Side-chain recognition between a minibinder and a HIT domain protein

A leucine projected from a helix of the target, with an asparagine and an arginine on neighbouring turns and a proline and phenylalanine in a nearby loop. This site, on a HIT domain-containing protein from Piscirickettsiaceae, faced a 69-residue minibinder. All structures were computed, and every statement about binding came from a prediction of the interface rather than a measurement.

Target sequence: MDQVVTDHSPENLSTLFPGTQMVAELPFFSILAKETRVPWLIFIPKYPLENINSTLLLYGQIHRLIEALREMNGMGHYNLAKIGNKNEWLHMHLVFRSEHDEAWPDPVWCREPLEVNPGAAKGLSKMVKTALQQTSASAM

Starting binder: SVPRLSPAESRRGQEILYRAVGTEDYKGLTPEERSLLRRYAEDRVARPDPAEPEIAPVAENVLKELDAA

Predicted starting complex, target first:
């Protein structure tokens, strides 16, 4: 039922996912940061996740990003979810949680509206870009 | 005796692999793309990276698909 986004221009992604900033466009997916104080990433795959090989490739990349962010910043507790109950465009949520965040202990999507914070999204974007350089083919 | 790829070839091979796997379209690859994809997949099967354990099995499937196309 999820529809795959084929146009990953910042303009189109902003329309499909309001209240977000573009973080990165990678060969397999794009990453947006939600403009909330809670660190909230949205992954937008470029291909369906209905075959096992696509799923393995996507989840492997997400996992390595999570590990890099944990090592950089100590961002250890997270929620990873594919939901899609309101927005039918294929996307995944990665939300970093703490006992002090405004939604704790509930899932963030149960506590909307959350505090709007474009500056927090910008800070998160910078951290993610650094982590991608450390985990990516920037390597070898 | 599987030849190594240059860093640039490896990046391009990876991008072609992502697209081929994601679209499931191996017949639409150009001869250059097919050649590079095969070399990339053979390299990843011959030299698995423990940091990316999913790549070798995916690369094996890619080789089967290239042979079938």
């Amino acid at each position: 039922m999820d529809q795959v986004v084929t146009d990953h221009s910042p303009e189109n992604l902003s329309t499909l996912f309001p209240g977000t900033q573009m973080v990165a466009e990678l060969p397999f997916f794009s990453i947006l940061a939600k403009e909330t104080r809670v660190p909230w990433l949205i992954f937008i795959p470029k291909y369906p996740l209905e075959n096992i090989n696509s799923t393995l490739l996507l989840y492997g990349q997400i996992h390595r990003l999570i590990e890099a962010l944990r090592e950089m910043n100590g961002m250890g507790h997270y929620n990873l979810a594919k939901i899609g109950n309101k927005n039918e465009w294929l996307h995944m949520h990665l939300v970093f949680r703490s006992e002090h965040d405004e939604a704790w202990p509930d899932p963030v999507w149960c506590r909307e509206p959350l505090e709007v914070n474009p500056g927090a999204a910008k800070g998160l974007s910078k951290m993610v870009k650094t982590a991608l350089q450390q985990t990516s083919a920037s390597a070898m | 005796s599987v030849p190594r790829l240059s860093p640039a070839e490896s990046r391009r091979g990876q991008e072609i692999l992502y697209r081929a796997v994601g679209t499931e379209d191996y017949k639409g690859l150009t001869p250059e793309e097919r050649s590079l994809l095969r070399r990339y997949a053979e390299d990843r099967v011959a030299r698995p990276d423990p940091a990316e354990p999913e790549i070798a099995p995916v690369a094996e499937n890619v080789l089967k698909e290239l042979d079938a196309a």

The leucine was target Leu57, met by the binder's first and third helices. Each candidate was built from, and compared with, the best design so far, called the baseline. All edits were to the binder.

1. The edit p.Tyr18Glu replaced a first-helix ring that lay against target Pro27, Phe28 and Leu57. The candidate was predicted to hold the target about as tightly as the baseline, which stayed in place. Glu18 kept the Phe28 contact and hydrogen-bonded to target Gln61, perhaps offsetting the lost packing.

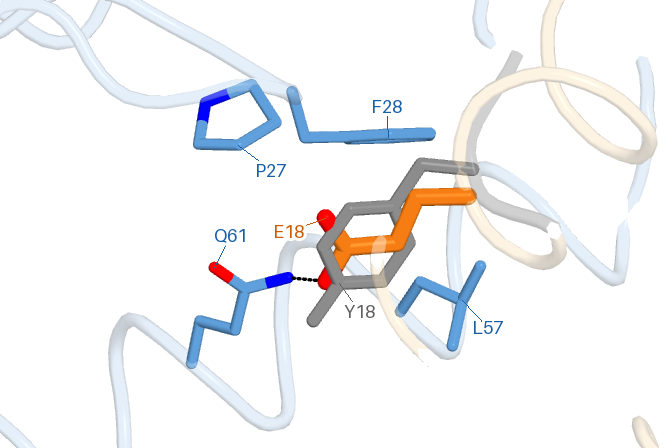
The edit p.Tyr18Glu, with the old side chain gray, the new one orange, and target Pro27, Phe28, Leu57 and Gln61 blue. Each close-up shows one of several predicted models, with close polar atoms joined by dashes; the discussion ignores those that don't recur across predictions.

2. In p.Leu17Tyr/p.Tyr18Phe/p.Glu54Pro, Tyr18 changed along with Leu17, which touched target Leu57, and third-helix Glu54, which touched target Leu56 and formed a salt bridge with Arg64. Predicted binding went down sharply. No reliable pose emerged. Proline removed the charge and may have distorted the helix, though the three effects could not be separated.

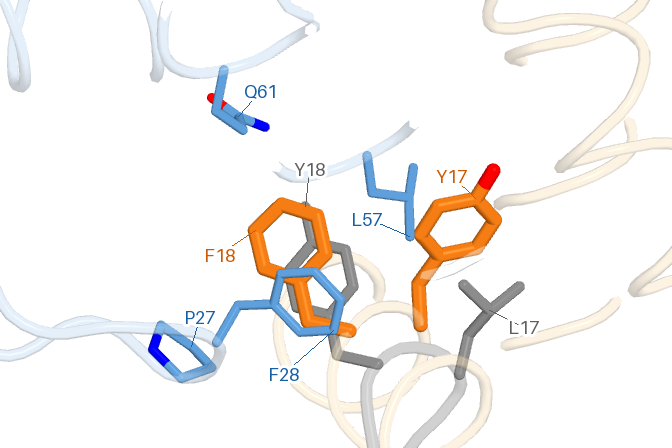
The edits p.Tyr18Phe and p.Leu17Tyr near target Pro27, Phe28, Leu57 and Gln61.

3. The edit p.Leu17Ile exchanged the first-helix leucine resting on target Leu57 for its isomer. Following this change, predicted binding was reduced. Ile17 made no lasting contact and binder Tyr18 left target Pro27, although binder Val21 gained target Ser54. Branching nearer the backbone probably gave the wrong shape to reach Leu57.

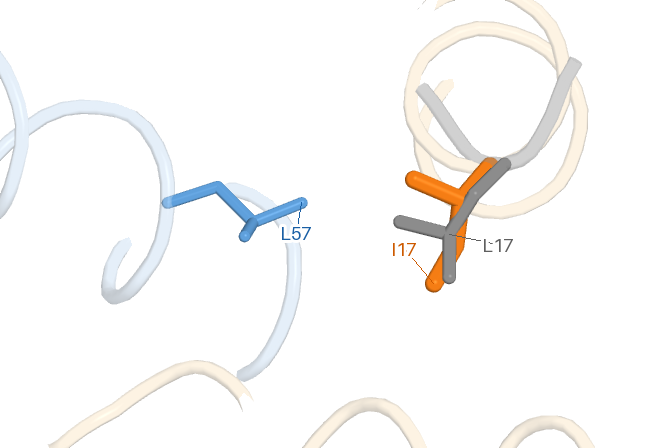
The edit p.Leu17Ile beside target Leu57.

4. The pair p.Glu15Ala/p.Glu24Leu removed two acids: first-helix Glu15 lay against target Pro27, and loop residue Glu24 touched and hydrogen-bonded to target Asn51. The prediction classed it as affinity-reducing. Its pose was uncertain, and either the shortening at 15 or the loss of a polar tip at 24 could have mattered.

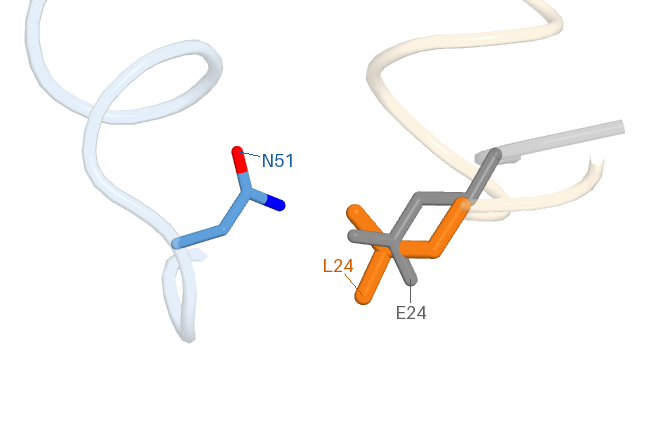
The edit p.Glu24Leu beside target Asn51.

5. In p.Arg19Leu/p.Val21Leu/p.Glu54Arg, first-helix Arg19 had grazed target Tyr47, Val21 had rested on target Asn53 and Leu57, and Glu54 had paired with target Arg64. The combination was judged likely to be very detrimental to binding. The binder could not be placed with confidence. Repulsion between Arg54 and Arg64 was one plausible cause.

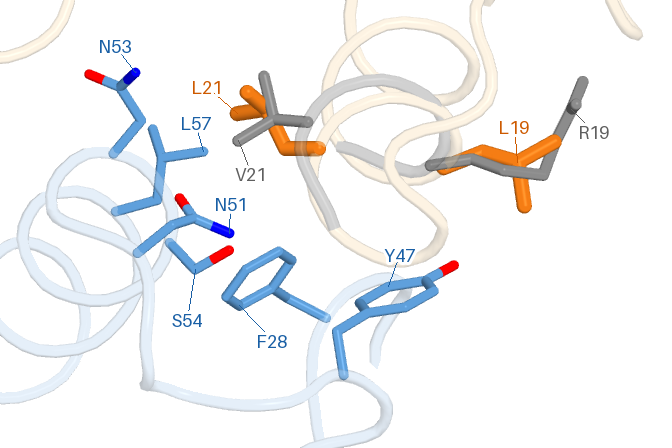
The edits p.Val21Leu and p.Arg19Leu, laid onto the earlier pose, near target Phe28, Tyr47, Asn51, Asn53, Ser54 and Leu57.

6. The edit p.Ile55Tyr enlarged a third-helix residue that only brushed target Leu57. Incorporating it was predicted to boost affinity greatly, and the candidate became the baseline. Tyr55 packed against Leu57, while binder Glu24 lost its hydrogen bond to target Asn51. The longer, broader ring probably covered nonpolar surface that isoleucine could hardly reach.

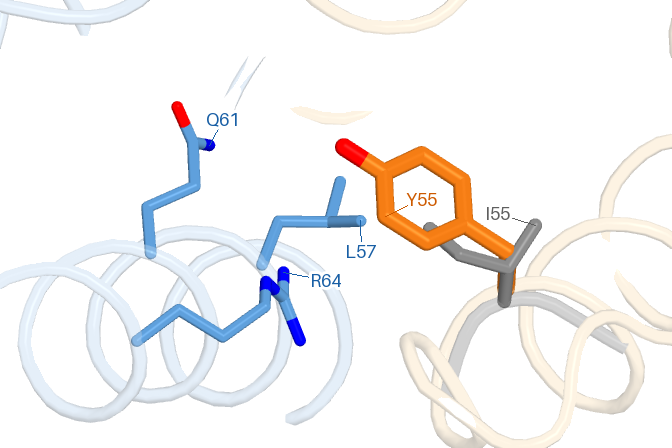
The edit p.Ile55Tyr near target Leu57, Gln61 and Arg64.

7. The pair p.Ser10Ala/p.Val21Pro altered the first helix. Ser10 had no regular partner, whereas Val21 touched target Asn53, Ser54 and Leu57 and hydrogen-bonded through its backbone to Asn51. Afterwards the binder was predicted to hold on far more loosely. No dependable pose was found. Proline, which restricts the backbone and lacks an amide hydrogen, was the likelier culprit.

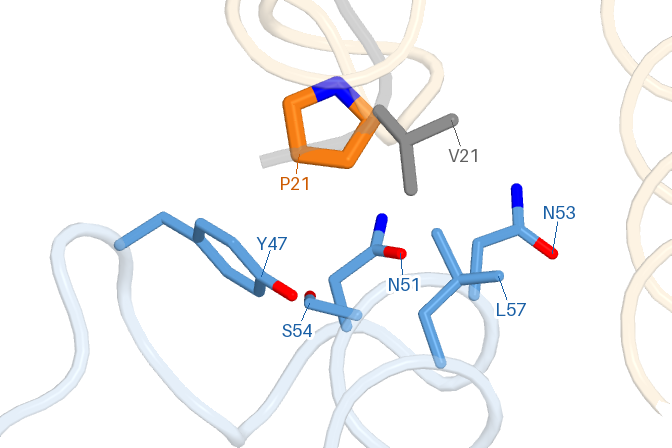
The edit p.Val21Pro near target Tyr47, Asn51, Asn53, Ser54 and Leu57.

8. The edit p.Leu17Tyr, now made alone, put a ring where leucine met target Leu57. Computed binding fell steeply. Tyr17 still touched Leu57, so the contacts did not explain the loss. Taken with the isoleucine result, it suggested that this position depended on leucine's particular shape.

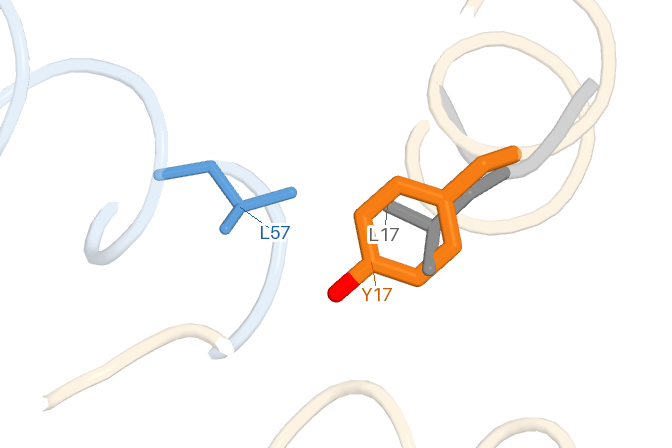
The edit p.Leu17Tyr beside target Leu57.

9. The edit p.Glu54Asp shortened the acid that lay across target Leu56 and Leu57 and paired with Arg64. Following it, predicted binding was greatly reduced. The model settled on no trustworthy pose. Since the charge was unchanged, glutamate's extra methylene probably mattered, letting it both cover the leucines and reach the arginine.

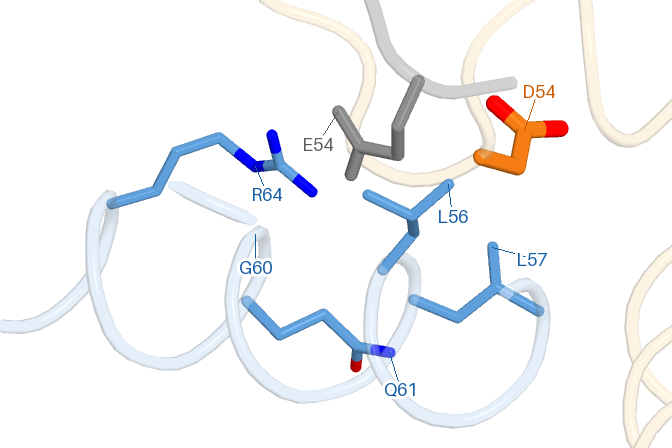
The edit p.Glu54Asp, laid onto the earlier pose, near target Leu56, Leu57, Gly60, Gln61 and Arg64.

10. In p.Arg11Ser/p.Glu52Asp, first-helix Arg11 had no steady contact, and loop residue Glu52 had leaned on target Arg64. The computed classification was affinity-reducing. Ser11 also lacked a partner, and Asp52 merely skimmed target Arg64 and Ala139. Lost reach at 52 was a reasonable explanation, though that edit was not isolated.

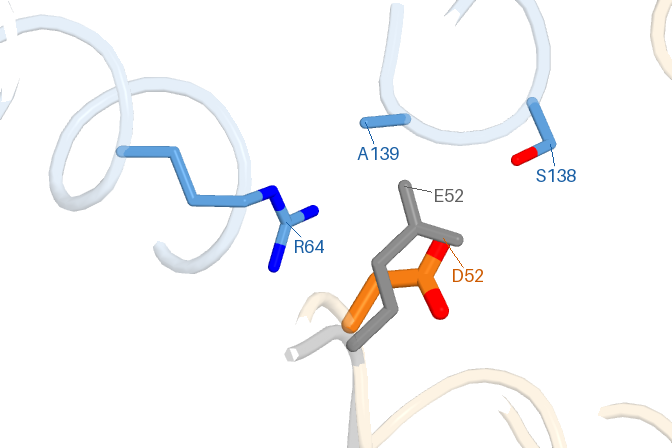
The edit p.Glu52Asp near target Arg64, Ser138 and Ala139.

11. The set p.Leu5Met/p.Tyr18Glu/p.Glu60Lys changed loop residue Leu5 and third-helix Glu60, both without steady target contacts, and Tyr18, which lay on target Pro27, Phe28 and Leu57. It was judged likely to benefit binding and became the baseline. Glu18 kept Pro27 and Phe28, while Met5 and Lys60 found no partners. Binder Gly22 and Asn61 gained hydrogen bonds to target Asn51 and Asn53, respectively. Binder Val21 moved from target Leu57 to Phe28, and binder Leu17 and Arg19 lost their packing. A slight repositioning may have helped, but no single edit could be credited, and p.Tyr18Glu alone had been neutral on the starting design.

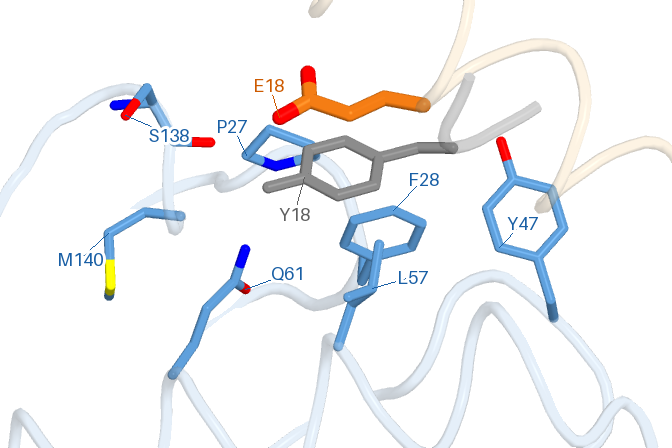
The edit p.Tyr18Glu near target Pro27, Phe28, Tyr47, Leu57, Gln61, Ser138 and Met140.

12. The edit p.Glu24Lys reversed the charge of the loop residue lying against target Asn51. Incorporating it was not expected to alter affinity appreciably, and it was not kept. Lys24 made the same contact, suggesting that the neutral asparagine accepted a long side chain of either charge.

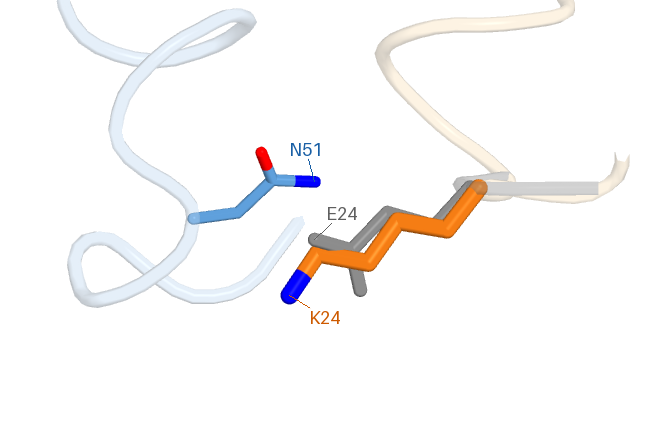
The edit p.Glu24Lys beside target Asn51.

13. The edit p.Glu24Asp kept the charge next to target Asn51 but shortened the side chain. The candidate was predicted to hold the target more loosely than the baseline. Asp24 scarcely reached Asn51, and binder Val21 lost target Phe28. Length therefore seemed to count for more than charge here.

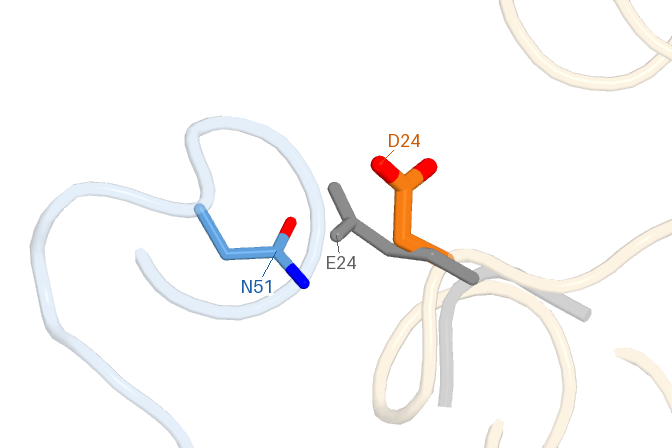
The edit p.Glu24Asp beside target Asn51.

14. In p.Thr23Ser/p.Glu54Met, loop residue Thr23 had lightly touched target Tyr47, and Glu54 had contacted target Leu57 and paired with Arg64. Modelled binding went far down. Ser23 brushed Tyr47 and Asn51, and Met54 covered Leu56 and Leu57 but could form no salt bridge. Nonpolar packing apparently could not replace the ion pair, although the serine may have contributed.

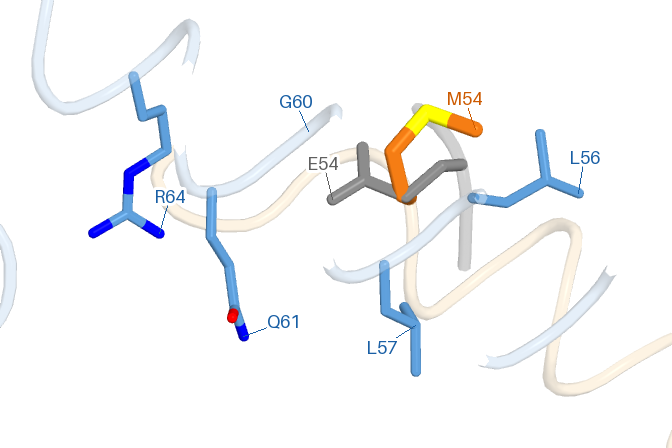
The edit p.Glu54Met near target Leu56, Leu57, Gly60, Gln61 and Arg64.

15. In p.Val21Ala/p.Glu52Arg, Val21 had touched target Phe28, Asn53 and Ser54 and made a backbone hydrogen bond to Asn51, while Glu52 had rested on target Arg64. Following these edits, predicted binding was enhanced, and the candidate became the baseline. Despite the like charge, Arg52 lay against Arg64; it also touched target Ser136 and hydrogen-bonded to the backbone of Thr135 and Ser136. Carbonyls at a helix end suit arginine and may have outweighed the repulsion. Ala21 made only light contacts, perhaps letting its neighbours settle: binder Leu17 regained target Leu57, and binder Arg19 and Thr23 engaged target Tyr47. Binder Glu24 left target Asn51, and binder Ala51 lost its backbone bond to Arg64. Neither edit was tested alone.

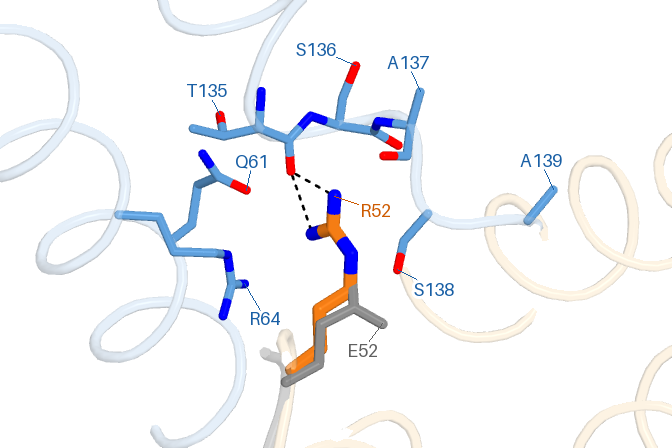
The edit p.Glu52Arg near target Gln61, Arg64, Thr135, Ser136, Ala137, Ser138 and Ala139.

16. The pair p.Val58Lys/p.Glu65Met altered the third helix, where Val58 sat against target Asn53, Leu56 and Leu57 and Glu65 hydrogen-bonded to Asn53. The prediction classed it as strongly affinity-reducing. No convincing pose remained. A long, charged lysine probably fitted poorly between the leucines, and methionine gave up the acid's hydrogen bond.

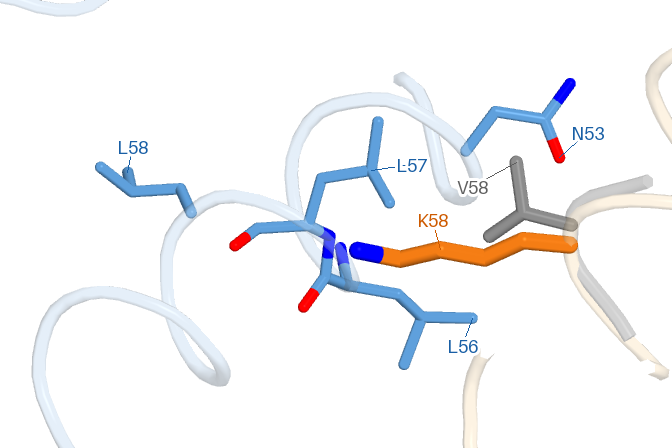
The edit p.Val58Lys, laid onto the earlier pose, near target Asn53, Leu56, Leu57 and Leu58.

17. In p.Gln14Phe/p.Glu18Met, first-helix Gln14 had grazed target Ser136, and Glu18 had lain on target Pro27 and Phe28. The pair was judged likely to harm binding severely. Met18 kept both contacts, and binder Phe14 and Arg11 reached target Met140. Binder Ala21 and Glu24 gained contacts with target Asn51, but binder Arg19, Gly22 and Arg52 lost hydrogen bonds to target Tyr47, Asn51 and Ser136, respectively. The added nonpolar bulk may have pulled the binder out of register.

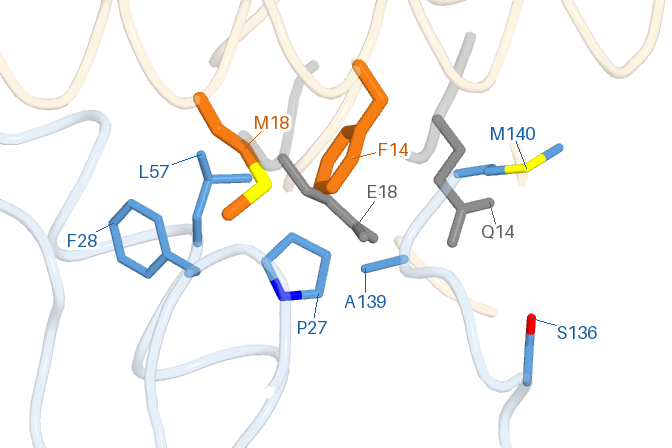
The edits p.Glu18Met and p.Gln14Phe near target Pro27, Phe28, Leu57, Ser136, Ala139 and Met140.

The best design was candidate 15, carrying p.Leu5Met/p.Tyr18Glu/p.Val21Ala/p.Glu52Arg/p.Ile55Tyr/p.Glu60Lys. Its interface was modelled with confidence, and it was predicted to bind far better than the start.

Final binder: SVPRMSPAESRRGQEILERAAGTEDYKGLTPEERSLLRRYAEDRVARPDPARPEYAPVAKNVLKELDAA

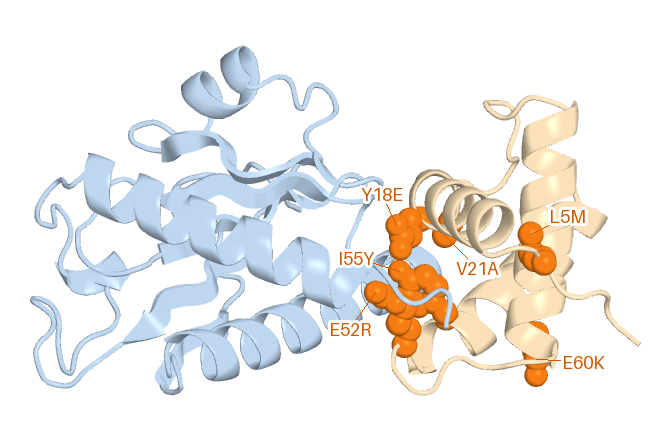
The final complex, with the target pale blue, the binder pale orange, and side chains differing from the start as orange spheres.

The predictions favored a binder that surrounded target Leu57 with well-fitted side chains: leucine at 17, valine at 58 and tyrosine at 55, the clearest single gain. They favored glutamate at 54, long enough to cross the target's leucines and pair with Arg64. Arginine at 52, reaching the backbone of target Thr135 and Ser136, was favored together with alanine at 21. At the rim, binder Asn61 and Glu65 supplied polar partners for target Asn53, the backbone at 19 and 22 bonded to target Tyr47 and Asn51, and position 18 accepted tyrosine or glutamate against target Pro27 and Phe28. The predictions disfavored isoleucine or tyrosine at 17 and aspartate at 24 or 54. On the weaker evidence of combined edits, they also disfavored removing the acid at 54, proline in the contacting helices, lysine at 58, and nonpolar replacements at 14 and 18 together.